Swapping side chains on a nanobody against dihydrofolate reductase

The starting design is a 118-residue nanobody that sits against strands and loops near the C-terminal end of a dihydrofolate reductase from Rhodospirillales.

Target: MLISLIVAAAANDVIGRDGQLPWHLPGDLRRFKQLTLGKPILMGRKTWESLPRRPLPGRDNLVISRGGMLGEHDGARWFTGLGAAVAWAQGSGAAELCVIGGAALFRETLPIADRLHLTRVESAVEGDTFMPPVGPDWAEVWSSAPLEENGLFYRYIDFEKAGG

Starting nanobody: QVKLEESGGGLVQAGGSLRLSCAASGRTSGINVMGWFRQTPGKERELVAAISVSGGRTHYADSVKGRFTISRDNAKSTVYLQMNSLKPEDTAVYYCAAYDGEVGTDYWGPGTQVTVSS

Modelled complex:
Amino acid sequence: MLISLIVAAAANDVIGRDGQLPWHLPGDLRRFKQLTLGKPILMGRKTWESLPRRPLPGRDNLVISRGGMLGEHDGARWFTGLGAAVAWAQGSGAAELCVIGGAALFRETLPIADRLHLTRVESAVEGDTFMPPVGPDWAEVWSSAPLEENGLFYRYIDFEKAGG
Amino acid sequence: QVKLEESGGGLVQAGGSLRLSCAASGRTSGINVMGWFRQTPGKERELVAAISVSGGRTHYADSVKGRFTISRDNAKSTVYLQMNSLKPEDTAVYYCAAYDGEVGTDYWGPGTQVTVSS
């Protein structure tokens, strides 16, 4: 099973502000849907609470929460840790698991991930939540030409982890 | 079916200037932004500058701000990169690029060599 991280980050690595994205990029939302539809998505509790719709339709929503009720509730499947969530996704026959945040979960999954789909917003923005450092083991394998929406330039960059 | 072709590269002394051109032909209706990238051997492509097709909004890498200017001729579907105060570190192959958000694909030119001698 492949593990992919999917994240939008500003030039200063900001990924959030006050529990929300600090930008509105409809093209990036469309790409996010294209990357995740029909696949399990894994997130922390704070990211779950930030979703515009819970659960996101057409995807198995997997949530990690250390202090919550486990199992199926609220349209999602809940786990206390990464290992159990990954095991569930593997047991379901999924070919790919999509990690969608937040910062703590990205930090925990970077060592075991195979792919990173980055939306780079080409400006620094104010925020309180940051993407963890992506180490030198990650290689850019594709990048898009630039796009612009709502006064922000952005582009897509895909990374793969150098052989394991 | 978009074709991008760069021109204007060459050899120039440090402190000199060059102007790159990128002509776009074919179906350009889905293209909202055009940009310039550069690449040195063994390194990743770096976004140098970008310009929105509709509004004249621009973006520059920090390494070129104040020295490079991107502009567009709306009538000709042509984008320009004016490169002033060139440094040896600007030596690279320069690529014109555009992303078509309607079909989810990008287009790249073949590249033009810029060499800045000390």

Numbering is sequential along each chain and follows no antibody scheme. The nanobody's three binding loops, CDR1 to CDR3, gather around the target's S144 to E148 stretch and nearby F153. Its framework residues F37 and L47 meet target P146, and its R57 forms a salt bridge with target E148. However plausible they look, all structures and binding effects here are computed, not measured.

Each design makes swaps in the parent sequence, the best nanobody so far. The first is A97K, at a CDR3 alanine resting on target A145. It is predicted to bind far worse. The model finds no reliable pose, perhaps because a long, charged lysine cannot fit where a methyl group sat.

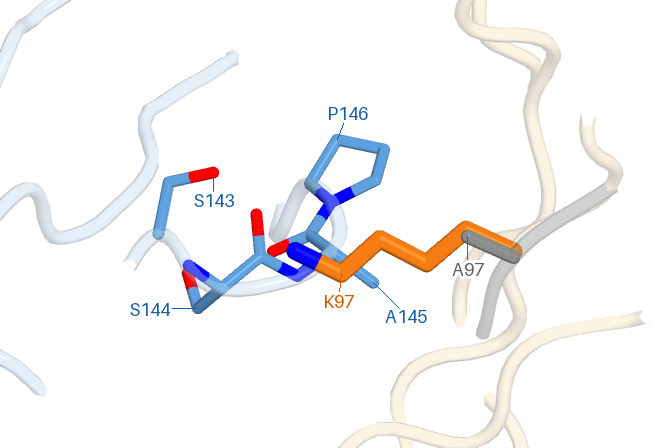
A97K overlaid on the parent's pose near target S143 to P146, with the old side chain gray, the new one orange and target residues blue. Here and below, any dashes link polar atoms that lie close in one sampled model; the text follows the consensus of the predictions, so the two can differ.

A50S/Y99F changes an alanine touching target P146 and F153, and a tyrosine lying against target S144, A145, L147 and Y156. By the model, this design is much less likely to bind. Its placement is uncertain, and either the added hydroxyl or the removed one could be responsible.

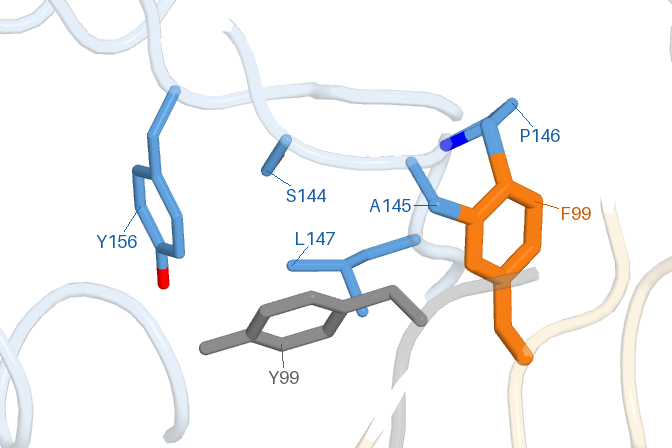
Y99F with target S144 to L147 and Y156.

V33D replaces a CDR1 valine nestled among target P146, L147, E148 and F153. The swap is expected to hurt badly. No dependable pose emerges; aspartate probably suits neither the greasy surroundings nor the negative charge of E148.

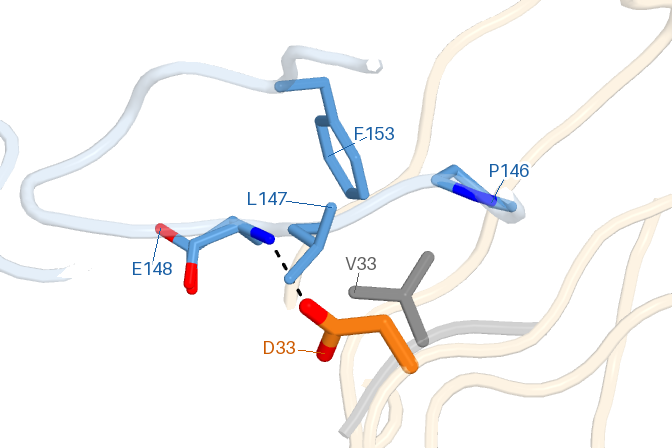
V33D among target P146, L147, E148 and F153.

G35K adds a side chain where glycine only grazes target P146. Predicted binding is far worse. The model cannot place the nanobody with confidence, suggesting that lysine is too long or too charged for this gap.

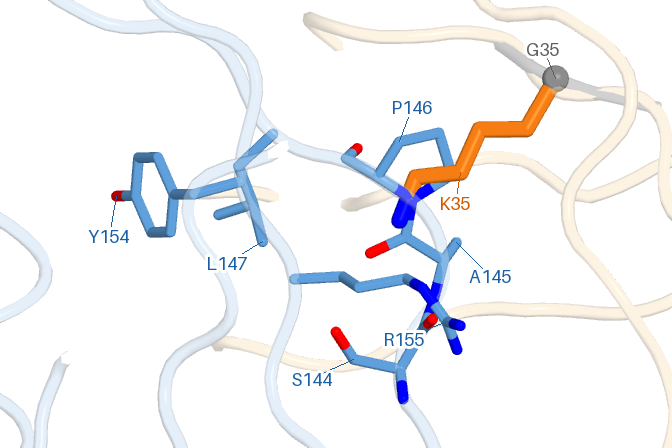
G35K overlaid on the parent's pose near target A145, P146 and R155.

G104Q alters a CDR3 glycine with no lasting target contact. This design is predicted to bind better and becomes the parent sequence. The glutamine just brushes target R30, too lightly to explain the gain.

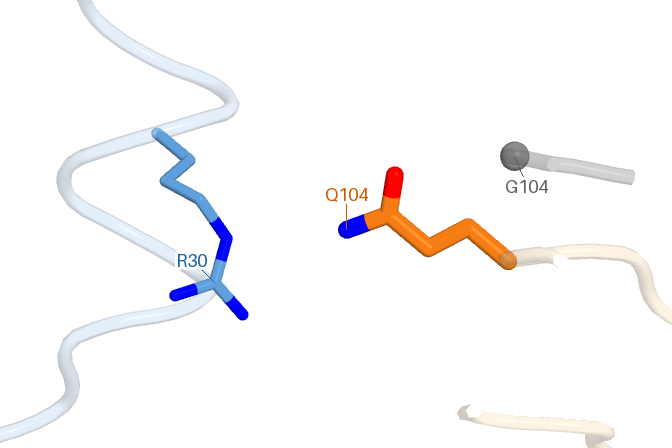
G104Q beside target R30.

A97R/Y99M replaces the alanine on target A145 and the tyrosine, which in this parent rests on target L147. The pair is expected to hurt greatly, and no trustworthy pose results. Arginine may crowd the site as lysine seemed to, though methionine could share the blame.

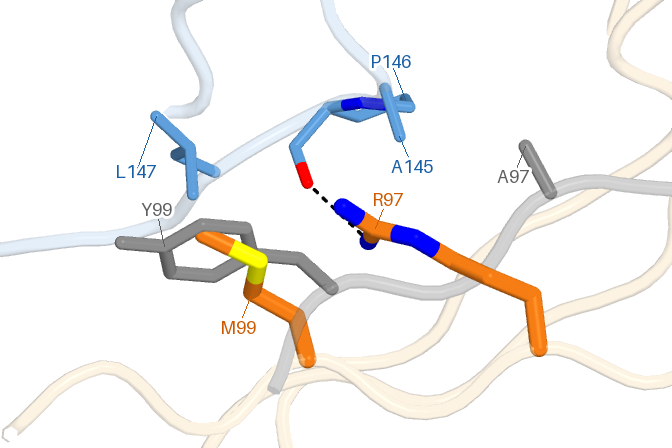
A97R/Y99M with target A145, P146 and L147.

Y99F, on its own, removes the hydroxyl from that tyrosine beside target L147. The design is less likely to bind, by the model. Phenylalanine still meets L147, so the hydroxyl seems to contribute something the contacts do not reveal.

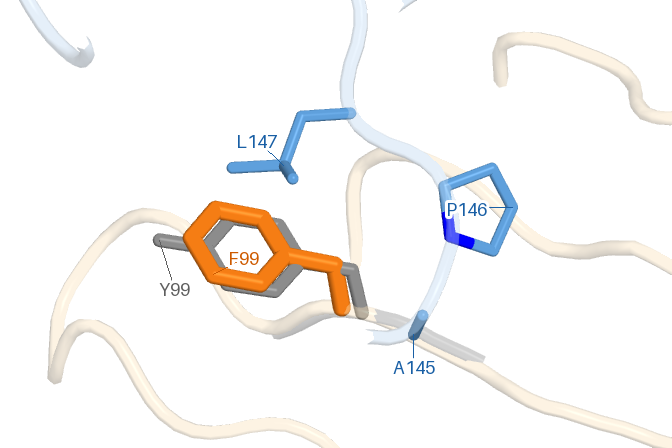
Y99F near target A145, P146 and L147.

G35A/A98L enlarges residues that lightly touch target P146 and A145, respectively. Predicted binding improves, and both swaps enter the parent sequence. A35 now sits against P146, while L98 still only skims A145. Nanobody N32 gains contact with target L147 and a hydrogen bond to the E148 backbone, and nanobody Y99 reaches target W142. Meanwhile, nanobody A50 and D106 lose their packing on P146 and A145, respectively. Alanine may fill a gap too small for lysine, but neither swap is tested alone.

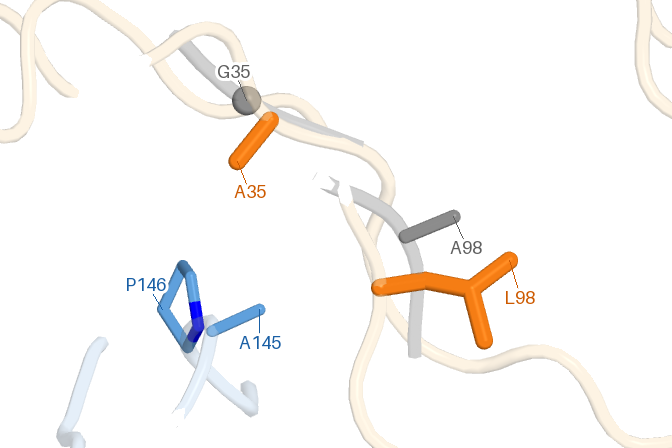
G35A/A98L with target A145 and P146.

V33Y/I51T changes the valine among target P146, L147, E148 and F153, plus a CDR2 isoleucine at the fringe of F153. The model rates binding much less likely and settles on no firm pose. Tyrosine may be too bulky for the valine's niche, although I51T could also matter.

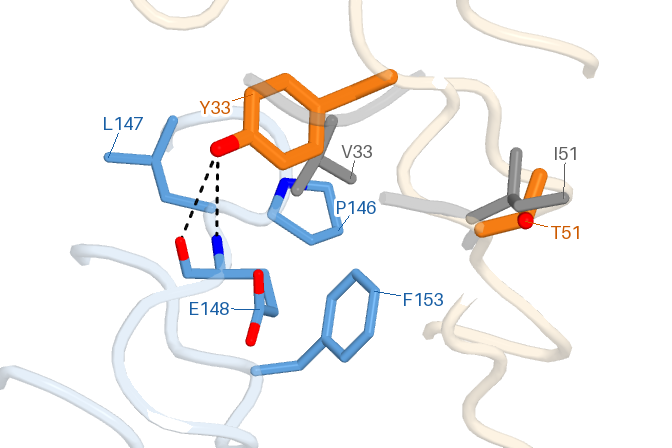
V33Y/I51T near target P146 to E148 and F153.

T58A/Y99L replaces a threonine grazing target F153 and the tyrosine that now spans target W142, S144, A145, L147 and Y156. This design is predicted to bind worse. A58 still grazes F153, and L99 keeps the tyrosine's partners except W142. That shorter reach may be the cost, even though nanobody Q104 gains packing and a hydrogen bond with target R31.

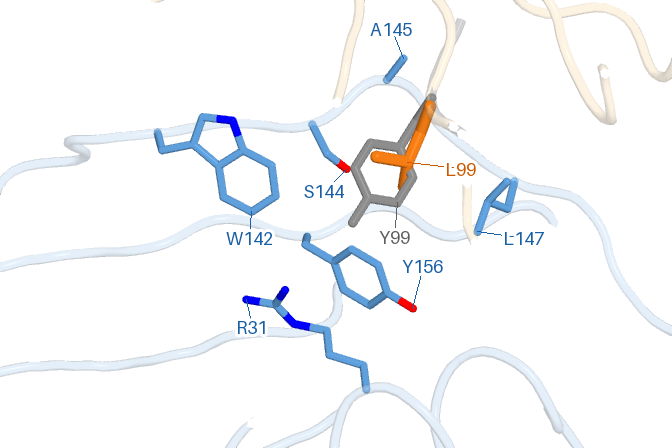
Y99L with target R31, W142, S144, A145, L147 and Y156.

A50L/L98K alters the alanine against target F153 and the leucine skimming target A145. Together the swaps are expected to hurt severely. With no reliable pose to inspect, crowding at 50 and an awkward charge at 98 both remain possible causes.

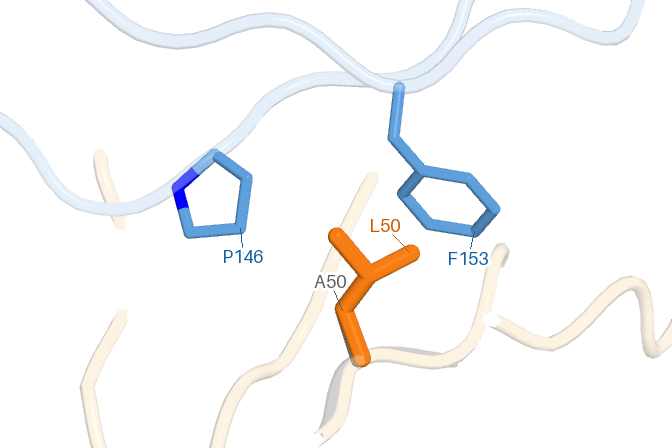
A50L overlaid on the parent's pose beside target P146 and F153.

I51E/Y99L changes the isoleucine at the edge of target F153 and the tyrosine lying across target W142, L147 and their neighbors. Binding is predicted to be far worse, and the pose is unresolved. Position 51 usually points into a nanobody's core, so a charge there might disturb the fold, compounding the loss of tyrosine.

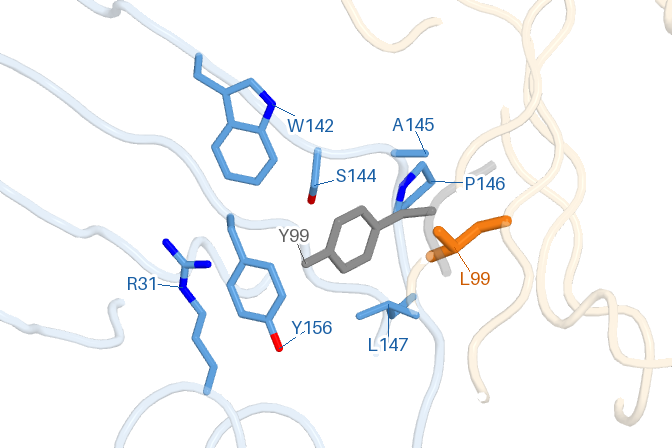
Y99L near target R31, W142, S144 to L147 and Y156.

H59Y exchanges a CDR2 histidine lying against target E122 and F153. The design is about as likely to bind as before, by the model, so the parent sequence keeps histidine. Tyrosine touches the same residues, suggesting that either ring serves.

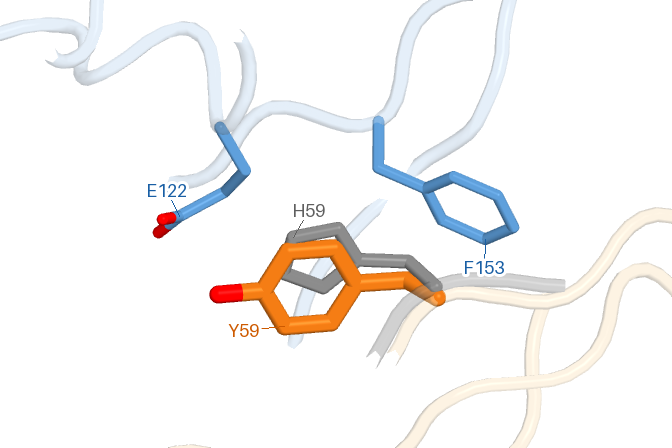
H59Y with target E122 and F153.

L98F puts a ring where leucine makes glancing contact with target A145. It is predicted to bind much worse. Phenylalanine touches A145 just as lightly, but nanobody N32 loses its packing against target L147, hinting at an indirect effect on the loops.

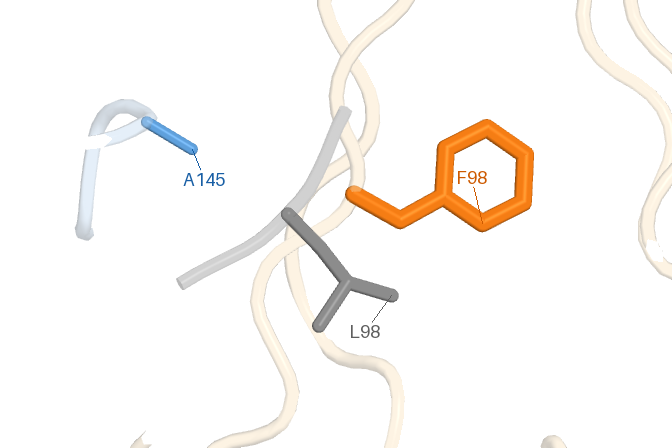
L98F beside target A145.

L98Y/D106S changes that same leucine and a CDR3 aspartate that touches target S144 and hydrogen bonds to target W142 and the A145 backbone. The pair is expected to help and joins the parent sequence. Y98 still only brushes A145, and S106 keeps just the backbone bond. These contacts do not explain the gain, or why tyrosine in this pairing fares so differently from phenylalanine alone.

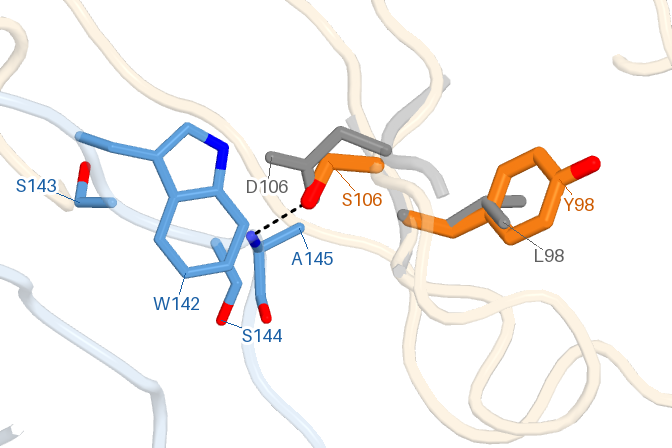
L98Y/D106S with target W142 to A145.

S52V/Q104L replaces a serine against target E148 and the glutamine, which in this parent hydrogen bonds to target Q34. By the model, binding becomes far less likely, with no convincing pose. Both swaps put greasy groups beside polar partners, and either might account for the drop.

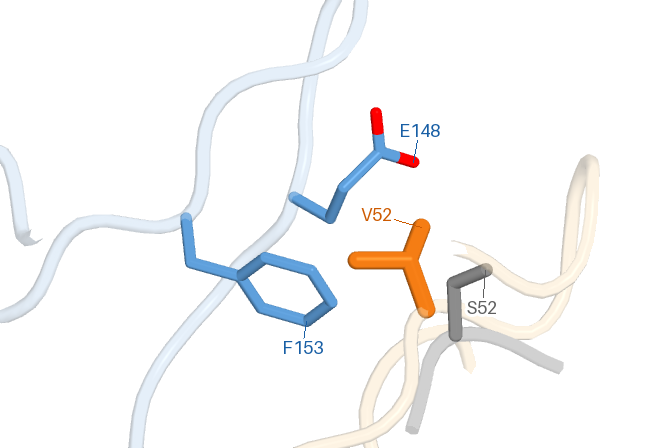
S52V overlaid on the parent's pose near target E148 and F153.

The best design overall carries G35A/A98Y/G104Q/D106S relative to the start. It is predicted to bind far better than the starting nanobody, with a confidently modelled interface.

Final nanobody: QVKLEESGGGLVQAGGSLRLSCAASGRTSGINVMAWFRQTPGKERELVAAISVSGGRTHYADSVKGRFTISRDNAKSTVYLQMNSLKPEDTAVYYCAYYDGEVQTSYWGPGTQVTVSS

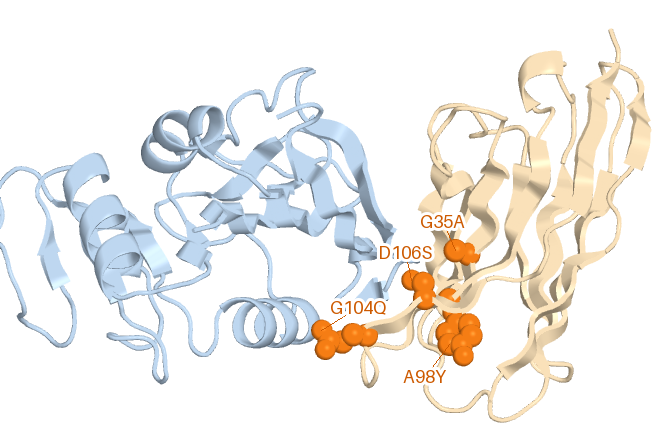
The final complex, with the target pale blue, the nanobody pale orange and side chains that differ from the start as orange spheres.

For this target, the predictions favor a close, mostly nonpolar fit around its A145, P146, L147 and F153. On the nanobody, that means compact valine at 33, alanine at 35, 50 and 97, framework packing from F37 and L47, and histidine or tyrosine at 59. Position 99 does best as tyrosine, reaching across to target W142 and Y156.

Around that center, the favored design is polar: its N32, S52 and R57 meet target E148, while its Q104 and S106 hydrogen bond to target Q34 and the A145 backbone, respectively. Tyrosine at nanobody position 98 is supported only alongside S106. The predictions argue against bringing charge or bulk into the snug central positions, replacing Y99, or making 52 and 104 greasy together.